# Reading a Nanobody Interface Built Around a Helix Tryptophan

A tryptophan on a helix dominates this site. It is broad, flat and mostly hydrophobic, and the nanobody approaches it from several directions at once. The target is the cytotoxic translational repressor of a bacterial toxin-antitoxin stability system. The structures and binding outcomes described here are all computed, not measured. Whether any of these designs really binds is unknown.

Target sequence: MLTNRISENPLLLREGWKTLISFQAEIKKITDQLKKGNMNPGIGNKPIGRGITESRSYGGARVYWRIRGDQPEILGISGKDNQQKVINEILQHFGGK

Starting nanobody: QVQLQESGGGLVQAGSSLRLACAATGSSISKLAVGWYRQAPGKQRGMVAIISSGGITAYADSVKGRFTISRDNAKNTVYLQMNSLKPEDTATYYCHASLWFLSYIESDDFDYWGQGTQVTVSS

Computed backbone of the complex, before any changes:
């Protein structure tokens, strides 16, 4: 099971909705790997702080996630063009929680 | 399974309004994020508006202030009110319901799409 918290925040919902249409299959591949327990689900995986990981697909989709209670939770998705905006909002909204 | 049917499209003059409806059958969409995409000839399908199950909305910059998305869960229907229409709004408008934005992701069926409704705005 994989929780998704994107809709808690209007900016993350907007940017996620924009991103999803272009990258749905690539994002699904990453989230499927997280469901299976793979903690390196992208072709690149790097911490962005506060226990949050950015996993990147070959086509440039990014999924932002962390572990809570032994389960992955999704905090955002982005492409390259909105990457920094999404990272900043994730860290501000979820970074102390 | 959910089936989505759009209605309310048509040919209108610039400055006019239209209201699109996306009626769902098969199952309730009250717990889904539902939204609208549009596609003009020769262009990629682009975001227009989304409403979450909890009522949070988001809009493309090009329609913000002119379009309003709303939902009526009792009628299992989502609406797009389109005011101050411009020729640039001409497109096929598609309804989309997504399981991906639920609190958890379990289904192999992540999304449902309607067949589309044409909106043409003449100058």
């Amino acid at each position: 099971m994989l929780t998704n918290r994107i809709s808690e925040n209007p900016l993350l919902l907007r940017e996620g909705w924009k991103t999803l249409i272009s990258f749905q299959a690539e994002i699904k591949k990453i989230t499927d790997q997280l469901k299976k327990g793979n903690m390196n689900p992208g072709i690149g995986n790097k911490p962005i702080g506060r226990g949050i990981t950015e996993s990147r697909s070959y086509g440039g989709a990014r999924v932002y996630w962390r572990i809570r209670g032994d389960q992955p939770e999704i905090l955002g998705i982005s492409g390259k063009d909105n990457q920094q905006k999404v990272i900043n909002e994730i860290l501000q909204h979820f970074g102390g929680k | 399974q959910v089936q989505l049917q759009e209605s309310g499209g048509g040919l209108v003059q610039a400055g006019s309004s239209l209201r699109l409806a996306c009626a769902a059958t098969g199952s309730s969409i009250s717990k889904l994020a539902v939204g609208w995409y549009r596609q003009a000839p020769g262009k990629q399908r682009g975001m227009v508006a989304i409403i979450s199950s909890g009522g949070i909305t988001a809009y493309a910059d090009s329609v913000k202030g002119r379009f309003t998305i709303s939902r009526d869960n009792a009628k299992n229907t989502v609406y797009l009110q389109m005011n101050s229409l411009k020729p640039e709004d001409t497109a096929t408008y598609y309804c989309h319901a997504s399981l991906w934005f639920l609190s958890y992701i379990e289904s192999d069926d992540f999304d449902y799409w309607g067949q589309g409704t044409q909106v043409t705005v003449s100058s």

Numbering runs sequentially along each chain. The tryptophan is the target's Trp17. In the starting model, the nanobody's Tyr37, Met47, Ile50, His96 and Phe101 all touch it, and the side chain of Tyr37 also hydrogen-bonds to its backbone. Nearby, binder Ile56 leans on target Pro10 and Leu13, while binder Asp61 forms a salt bridge with target Arg14. The long CDR3 loop supplies much of the rest: Trp100 reaches a greasy patch that includes target Ile6, Leu20, Ile27 and Ile77, and the backbones of Ser103 and Ile105 hydrogen-bond to those of target Asn4 and Leu2. This design is the baseline.

## 1. I50L/F101W

This variant pairs a substitution in CDR2, I50L, with one in CDR3, F101W. It ranks lower than the baseline, which stays in place. In the baseline, Ile50 sits against target Leu13 and Trp17, and Phe101 fills a space lined by target Ile6, Leu13, Gly16, Trp17 and Leu20. The variant's own pose is too uncertain to show what replaces those contacts. Both new side chains are still hydrophobic, so a mismatch of shape or size is a reasonable inference, but the pair cannot be separated.

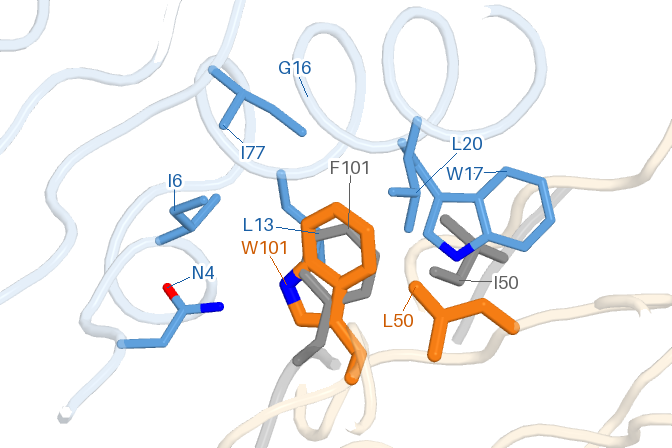
Close-up of I50L and F101W, with the old side chains gray, the new ones orange and target residues including Leu13, Trp17 and Leu20 blue. The close-ups each come from a single predicted structure, whose polar contacts are dashed; a bond that most other predictions lack is treated as absent in the text.

## 2. A58V/H96N

Here A58V, in CDR2, is combined with H96N, in CDR3. Predicted binding is reduced, and the baseline is kept. Ala58 lies against target Arg14, and His96 lies against Trp17. The model does not settle on a reliable arrangement for the variant. Asparagine lacks histidine's aromatic ring, which may matter beside a tryptophan, though A58V could equally contribute to the loss.

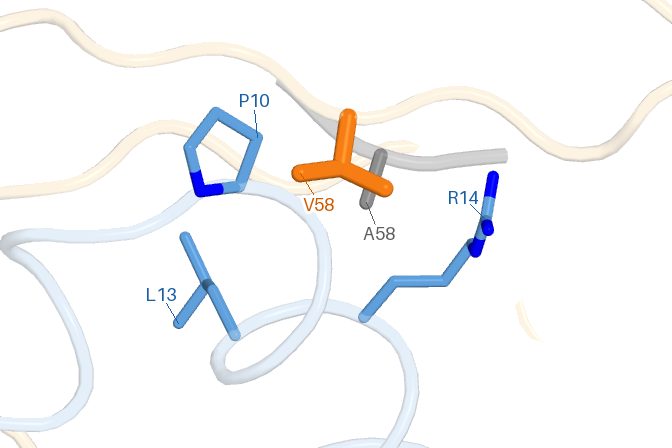
Close-up of A58V, with target residues Pro10, Leu13 and Arg14.

## 3. I50Q

A single substitution, I50Q, puts a polar amide in place of a branched hydrocarbon at CDR2 position 50. The variant ranks far lower, and the baseline is unchanged. Ile50 is in contact with target Leu13 and Trp17, and no dependable pose emerges for glutamine. With only one substitution, the penalty belongs to this position. The likely reason is polarity: glutamine is a poor match for a hydrophobic contact.

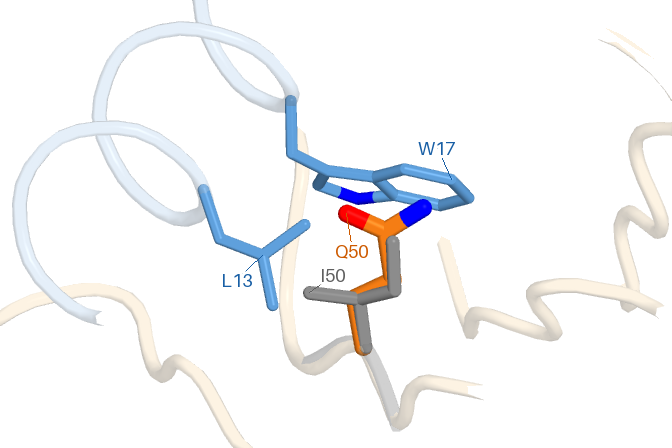
Close-up of I50Q, with the variant laid onto the earlier design's pose and target residues Leu13 and Trp17 drawn.

## 4. F101S

F101S swaps a large aromatic side chain in CDR3 for a small polar one. The variant underperforms the baseline in silico and is not carried forward. Phe101 touches five target residues, Ile6, Leu13, Gly16, Trp17 and Leu20, more than most side chains in the interface. Serine's pose cannot be trusted in detail, but it is too small to cover the same surface, and that probably accounts for the drop.

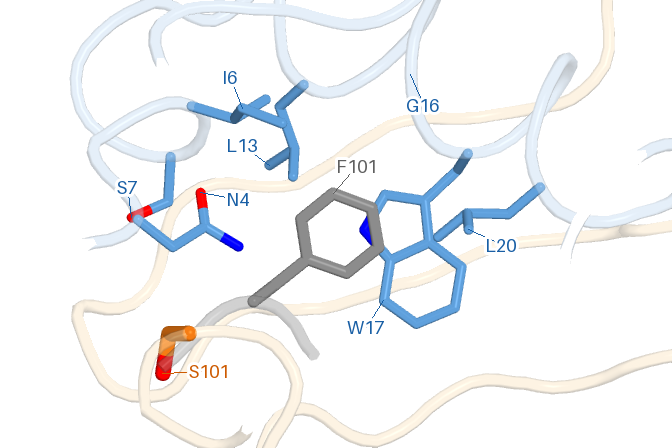
Close-up of F101S, with target residues including Ile6, Leu13, Trp17 and Leu20.

## 5. I56W/L102I

The next variant joins I56W, in CDR2, to L102I, in CDR3. It ranks lower, so the baseline remains. Ile56 rests on target Pro10 and Leu13, whereas Leu102 only grazes target Asn4. The new side chains have no clearly predicted position. Tryptophan is much larger than isoleucine, and crowding at position 56 is a plausible cause, but L102I was changed at the same time and may share the blame.

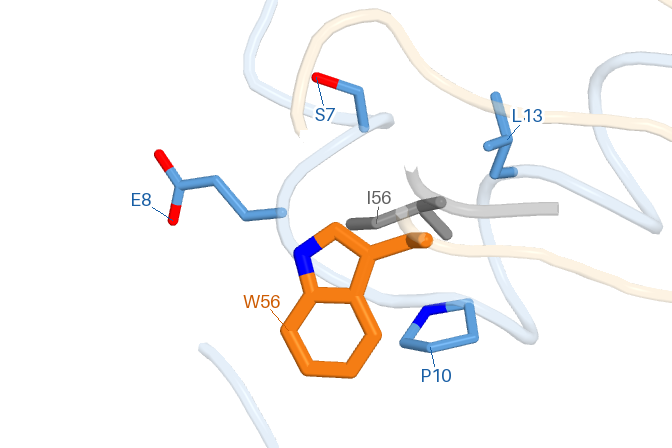
Close-up of I56W, with target residues Ser7, Glu8, Pro10 and Leu13.

## 6. G35W/S103T

This variant replaces a glycine in CDR1 with tryptophan, G35W, and adds a methyl group in CDR3 through S103T. The modelled interface deteriorates, and the baseline stands. Gly35 has only marginal contact with target Trp17. Ser103 matters through its backbone, which hydrogen-bonds to the backbone of target Asn4. The variant gives no firm pose, so the fate of that bond is unknown. Introducing the largest side chain where there was none may disturb the fit, but the two substitutions are not resolved.

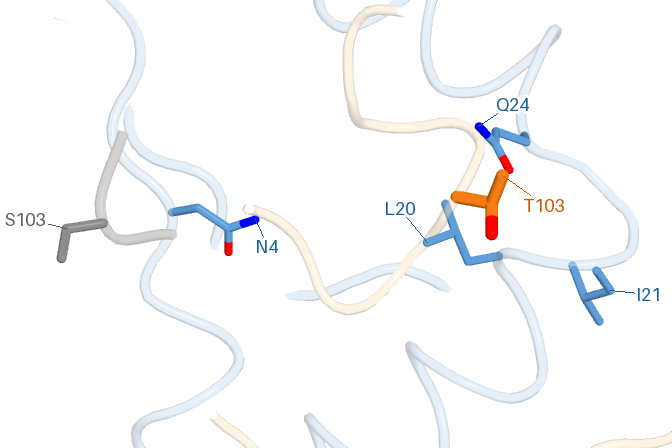
Close-up of S103T, with the variant laid onto the earlier design's pose and target residues Asn4, Leu20, Ile21 and Gln24 drawn.

## 7. L102A

L102A trims a CDR3 leucine to a single methyl group. The variant ranks higher and becomes the new baseline. The contacts say little about why: Leu102 skims target Asn4, and so does Ala102. One cautious inference is that a large hydrophobic side chain earns little at a spot where it has almost nothing to cover.

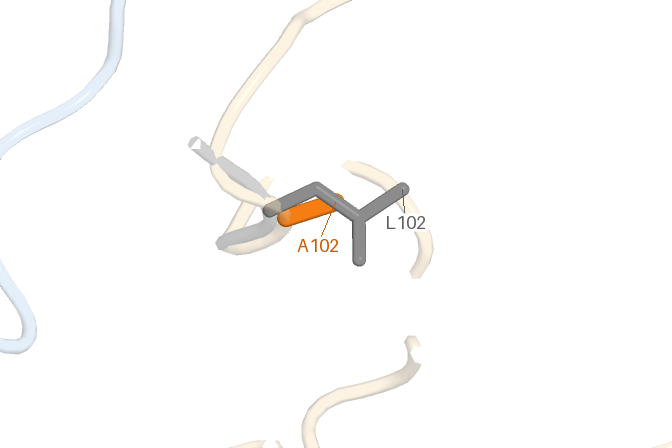
Close-up of L102A, where no target residue is close enough to be drawn.

## 8. S52L/W100Y

Working from the L102A baseline, this variant combines S52L, in CDR2, with W100Y, in CDR3. Predicted binding is reduced by a wide margin, and the baseline is retained. Ser52 brushes target Ser7 and Leu13. Trp100 does far more: its backbone hydrogen-bonds to target Asn4, and its side chain lies among Ile6, Leu20, Ile27, Thr31 and Ile77. The variant's pose is unreliable. Tyrosine would bring a hydroxyl group towards a mostly aliphatic patch, a possible handicap, but S52L may be as much at fault.

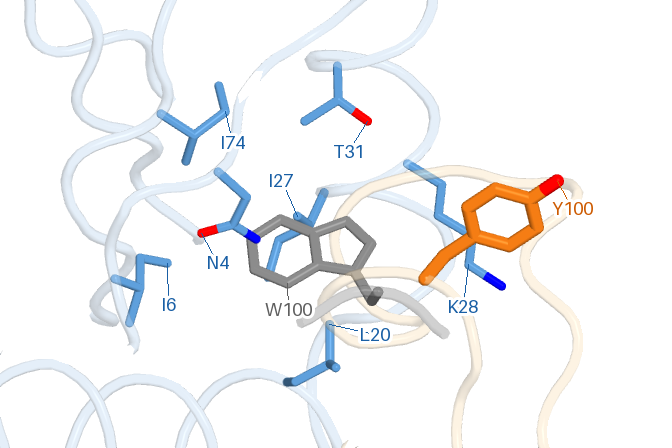
Close-up of W100Y, with the variant laid onto the earlier design's pose and target residues including Asn4, Ile6, Leu20 and Ile27 drawn.

## 9. S52F/I56K

Both substitutions now fall in CDR2: S52F adds an aromatic ring, and I56K adds a positive charge. The variant ranks far lower, leaving the baseline as it was. Ser52 makes slight contact with target Ser7 and Leu13, while Ile56 covers Pro10 and Leu13. No trustworthy placement is available for either new side chain. A charged lysine seems poorly suited to the hydrophobic contact that isoleucine makes, although the bulk of Phe52 could also be responsible.

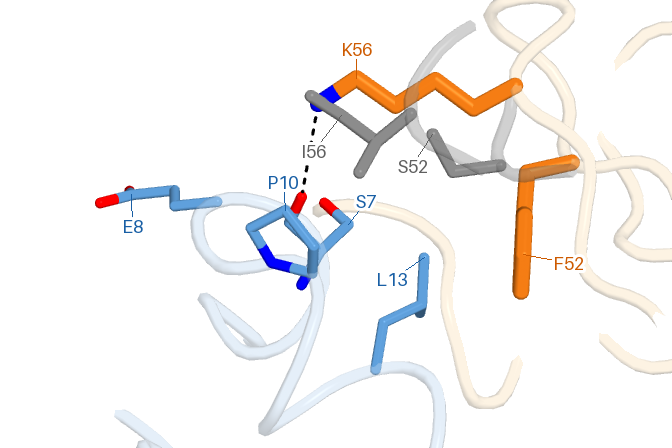
Close-up of S52F and I56K, with target residues Ser7, Glu8, Pro10 and Leu13.

## 10. W100F

W100F returns to the CDR3 aromatic, this time alone, and exchanges tryptophan for the smaller phenylalanine. The variant outperforms the baseline in silico and replaces it. Phe100 keeps the backbone hydrogen bond to target Asn4 and still lies against Ile6, Leu20, Ile27 and Ile77; only the contact with Thr31 disappears. A plausible reading is that this patch favors a purely hydrophobic ring, since phenylalanine carries neither tryptophan's ring nitrogen nor tyrosine's hydroxyl.

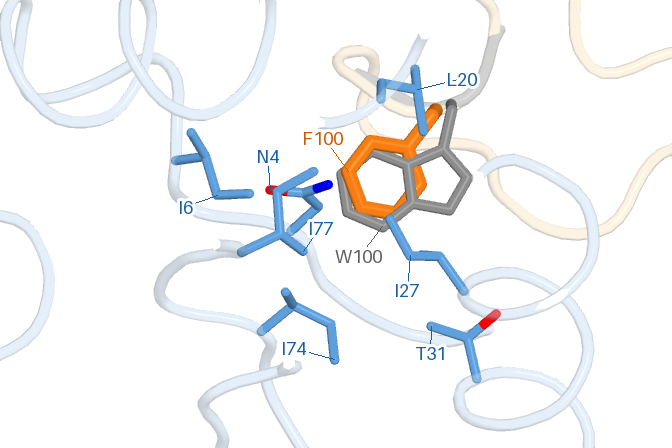
Close-up of W100F, with target residues including Asn4, Ile6, Leu20, Ile27 and Ile77.

## 11. I50M/S52H

With Phe100 in place, the next variant makes two CDR2 substitutions, I50M and S52H. It ranks far lower, and the baseline holds. This time the new contacts can be read. Met50 still touches target Trp17 but loses Leu13. His52 makes fuller contact with Ser7 and Leu13 than serine does. Elsewhere, Tyr37 loses its hydrogen bond to the backbone of Trp17, and Met47 no longer rests on target Arg14 and Lys18. The gain at position 52 evidently does not offset these losses. Both new side chains are longer than the old ones, which may upset the fit, though neither substitution can be singled out.

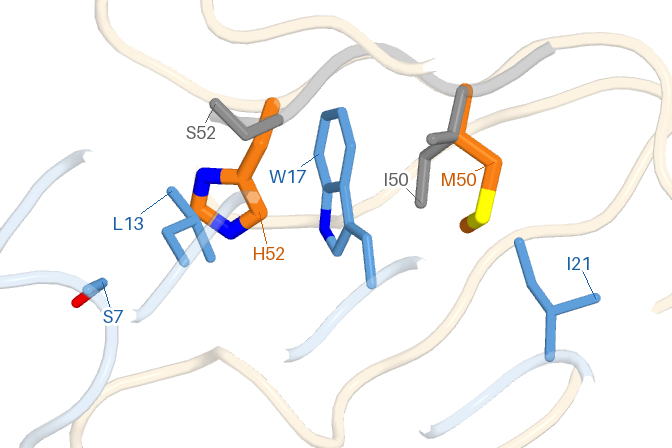
Close-up of I50M and S52H, with the old binder laid onto the new pose and target residues Ser7, Leu13, Trp17 and Ile21 drawn.

## 12. Y59D

Y59D places a negative charge at the end of CDR2, near the positively charged Arg14 of the target. The variant ranks lower, and the baseline is kept. Tyr59 barely reaches Arg14, and Asp59 makes no more of it, so no salt bridge appears. The backbone hydrogen bond from binder Ala49 to target Trp17 is also lost. These contacts do not explain why a change at position 59 should have that effect.

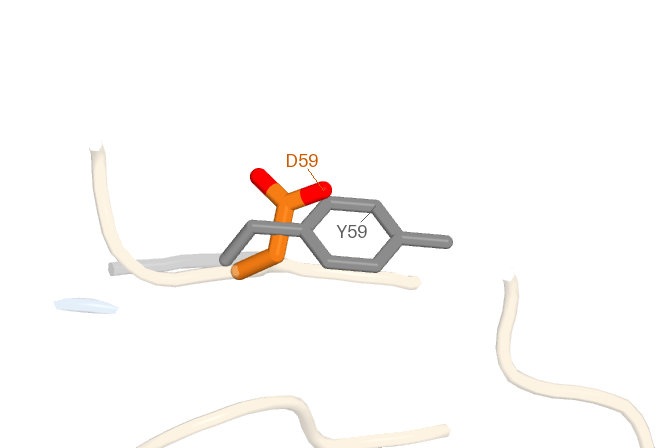
Close-up of Y59D, where no target residue is close enough to be drawn.

## 13. I50H

I50H puts an aromatic but polar side chain at CDR2 position 50. Its predicted binding is reduced sharply, and the baseline is unchanged. Ile50 touches target Leu13 and Trp17; histidine's placement there is not reliably modelled. Since this is the only substitution, the cost lies at position 50. As with glutamine, polarity is the probable problem: an aromatic ring near Trp17 does not seem to compensate for it.

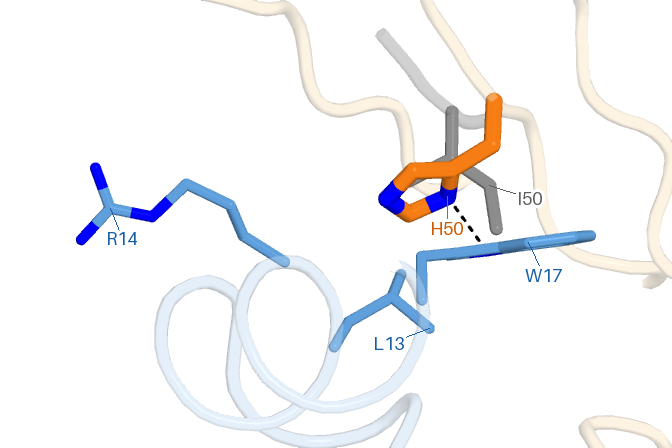
Close-up of I50H, with target residues Leu13, Arg14 and Trp17.

## 14. H96Q

H96Q isolates the CDR3 histidine beside the central tryptophan. The variant underperforms in silico, and the baseline remains. Gln96 still lies against target Trp17, so the direct contact survives, but its surroundings change. Tyr37 exchanges its hydrogen bond to the Trp17 backbone for another to the same residue, Ala49 loses its backbone hydrogen bond to Trp17, and Trp113 moves off target Ile21. The loss of histidine's aromatic ring is a likely contributor, since glutamine offers only a flexible amide in its place.

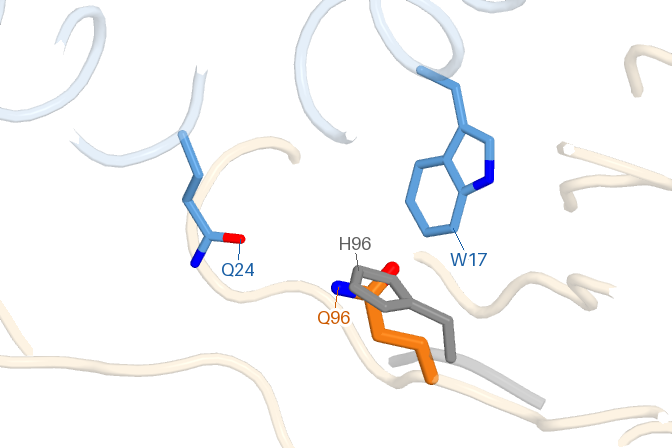
Close-up of H96Q, with target residues Trp17 and Gln24.

## 15. I56N/S103D

This variant combines I56N, in CDR2, with S103D, in CDR3. It ranks lower, and the baseline is not replaced. Ile56 lies against target Glu8, Pro10 and Leu13. Asn56 gives up that packing and instead uses its side chain to hydrogen-bond to the backbone of Ser7. At position 103, the backbone gains a hydrogen bond to that of Asn4, while Ala49 loses its bond to Trp17. One hydrogen bond may be a poor trade for the lost hydrophobic cover at position 56, but S103D is a second possible cause.

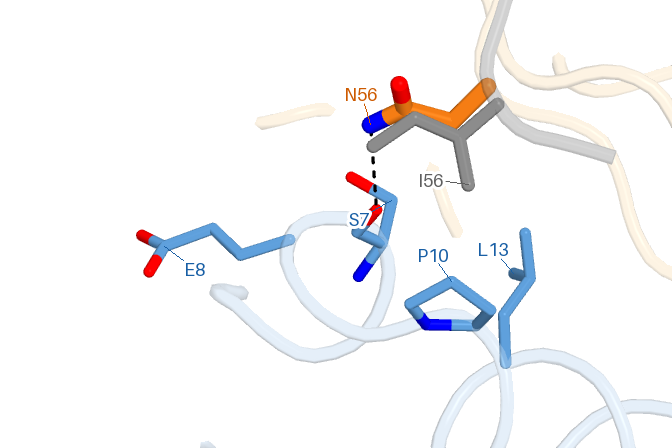
Close-up of I56N, with target residues Ser7, Glu8, Pro10 and Leu13.

## 16. I50V/E106T

I50V makes a small cut in CDR2, and E106T removes a negative charge from CDR3. The variant ranks higher and becomes the baseline. Val50 keeps both of isoleucine's contacts, target Leu13 and Trp17. Glu106 scarcely meets target Lys35, whereas Thr106 settles against Met1. Valine is still hydrophobic and branched like isoleucine, which probably explains why it is tolerated; how the improvement divides between the two positions is unknown.

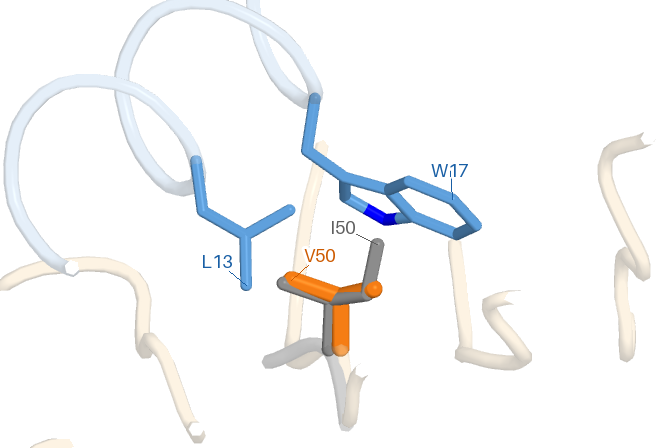
Close-up of I50V, with target residues Leu13 and Trp17.

## 17. L32Y/I56T

L32Y, in CDR1, is paired with I56T, in CDR2. Predicted binding is improved, and this variant is carried forward. Neither Leu32 nor Tyr32 holds a steady contact with the target. At position 56, Ile56 rests on target Glu8 and Pro10, while Thr56 touches Pro10 and Leu13 and adds a side-chain hydrogen bond to the backbone of Ser7. Elsewhere, Phe110 loses its contact with target Leu20. Threonine carries both a hydroxyl and a methyl group, so it can plausibly bond and pack at once, but any contribution from L32Y remains unresolved.

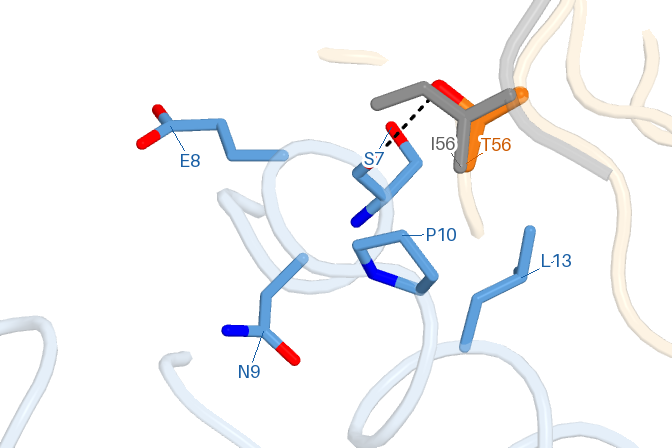
Close-up of I56T, with target residues Ser7, Glu8, Asn9, Pro10 and Leu13.

## The resulting design

The L32Y/I56T variant is the overall best. It differs from the starting nanobody by L32Y, I50V, I56T, W100F, L102A and E106T, and it ranks far higher in silico, with a confidently predicted interface.

Final nanobody: QVQLQESGGGLVQAGSSLRLACAATGSSISKYAVGWYRQAPGKQRGMVAVISSGGTTAYADSVKGRFTISRDNAKNTVYLQMNSLKPEDTATYYCHASLFFASYITSDDFDYWGQGTQVTVSS

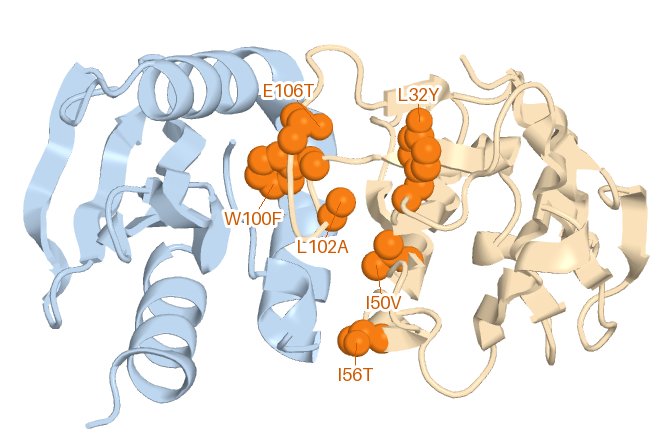
The whole final complex, with the target pale blue, the binder pale orange and the side chains that differ from the start shown as orange spheres.

## What this target wants from a binder

The predictions favor a nanobody that encloses Trp17 with well-fitted, mostly hydrophobic side chains. Position 50 needs a compact, branched hydrocarbon: isoleucine and valine both serve, while glutamine and histidine alone are heavily penalized. Leucine and methionine also appear in lower-ranking variants, but always with a partner. Position 101 favors phenylalanine, since serine alone costs predicted binding. Position 96 favors histidine over glutamine.

In the patch around Ile6, Ile27 and Ile77, position 100 favors phenylalanine over tryptophan. Tyrosine looks doubtful, but was tried only alongside S52L. At position 102, alanine is preferred to leucine.

Position 56 seems to suit a small side chain that can touch Pro10 and Leu13 while bonding to the Ser7 backbone. Threonine does this, although it arrived with L32Y; tryptophan, lysine and asparagine all rank lower, each with a partner. Larger residues at position 52 are best avoided for now, as leucine, phenylalanine and histidine all occur in variants that rank far lower, again never alone. Tyr59 is better kept than changed to aspartate.

Some features were never varied and rest on the model alone: Tyr37 bonding to the Trp17 backbone, Asp61 pairing with Arg14, and the backbone of Ile105 pairing with that of Leu2. They are sensible to preserve, along with the Ser103 backbone bond to Asn4.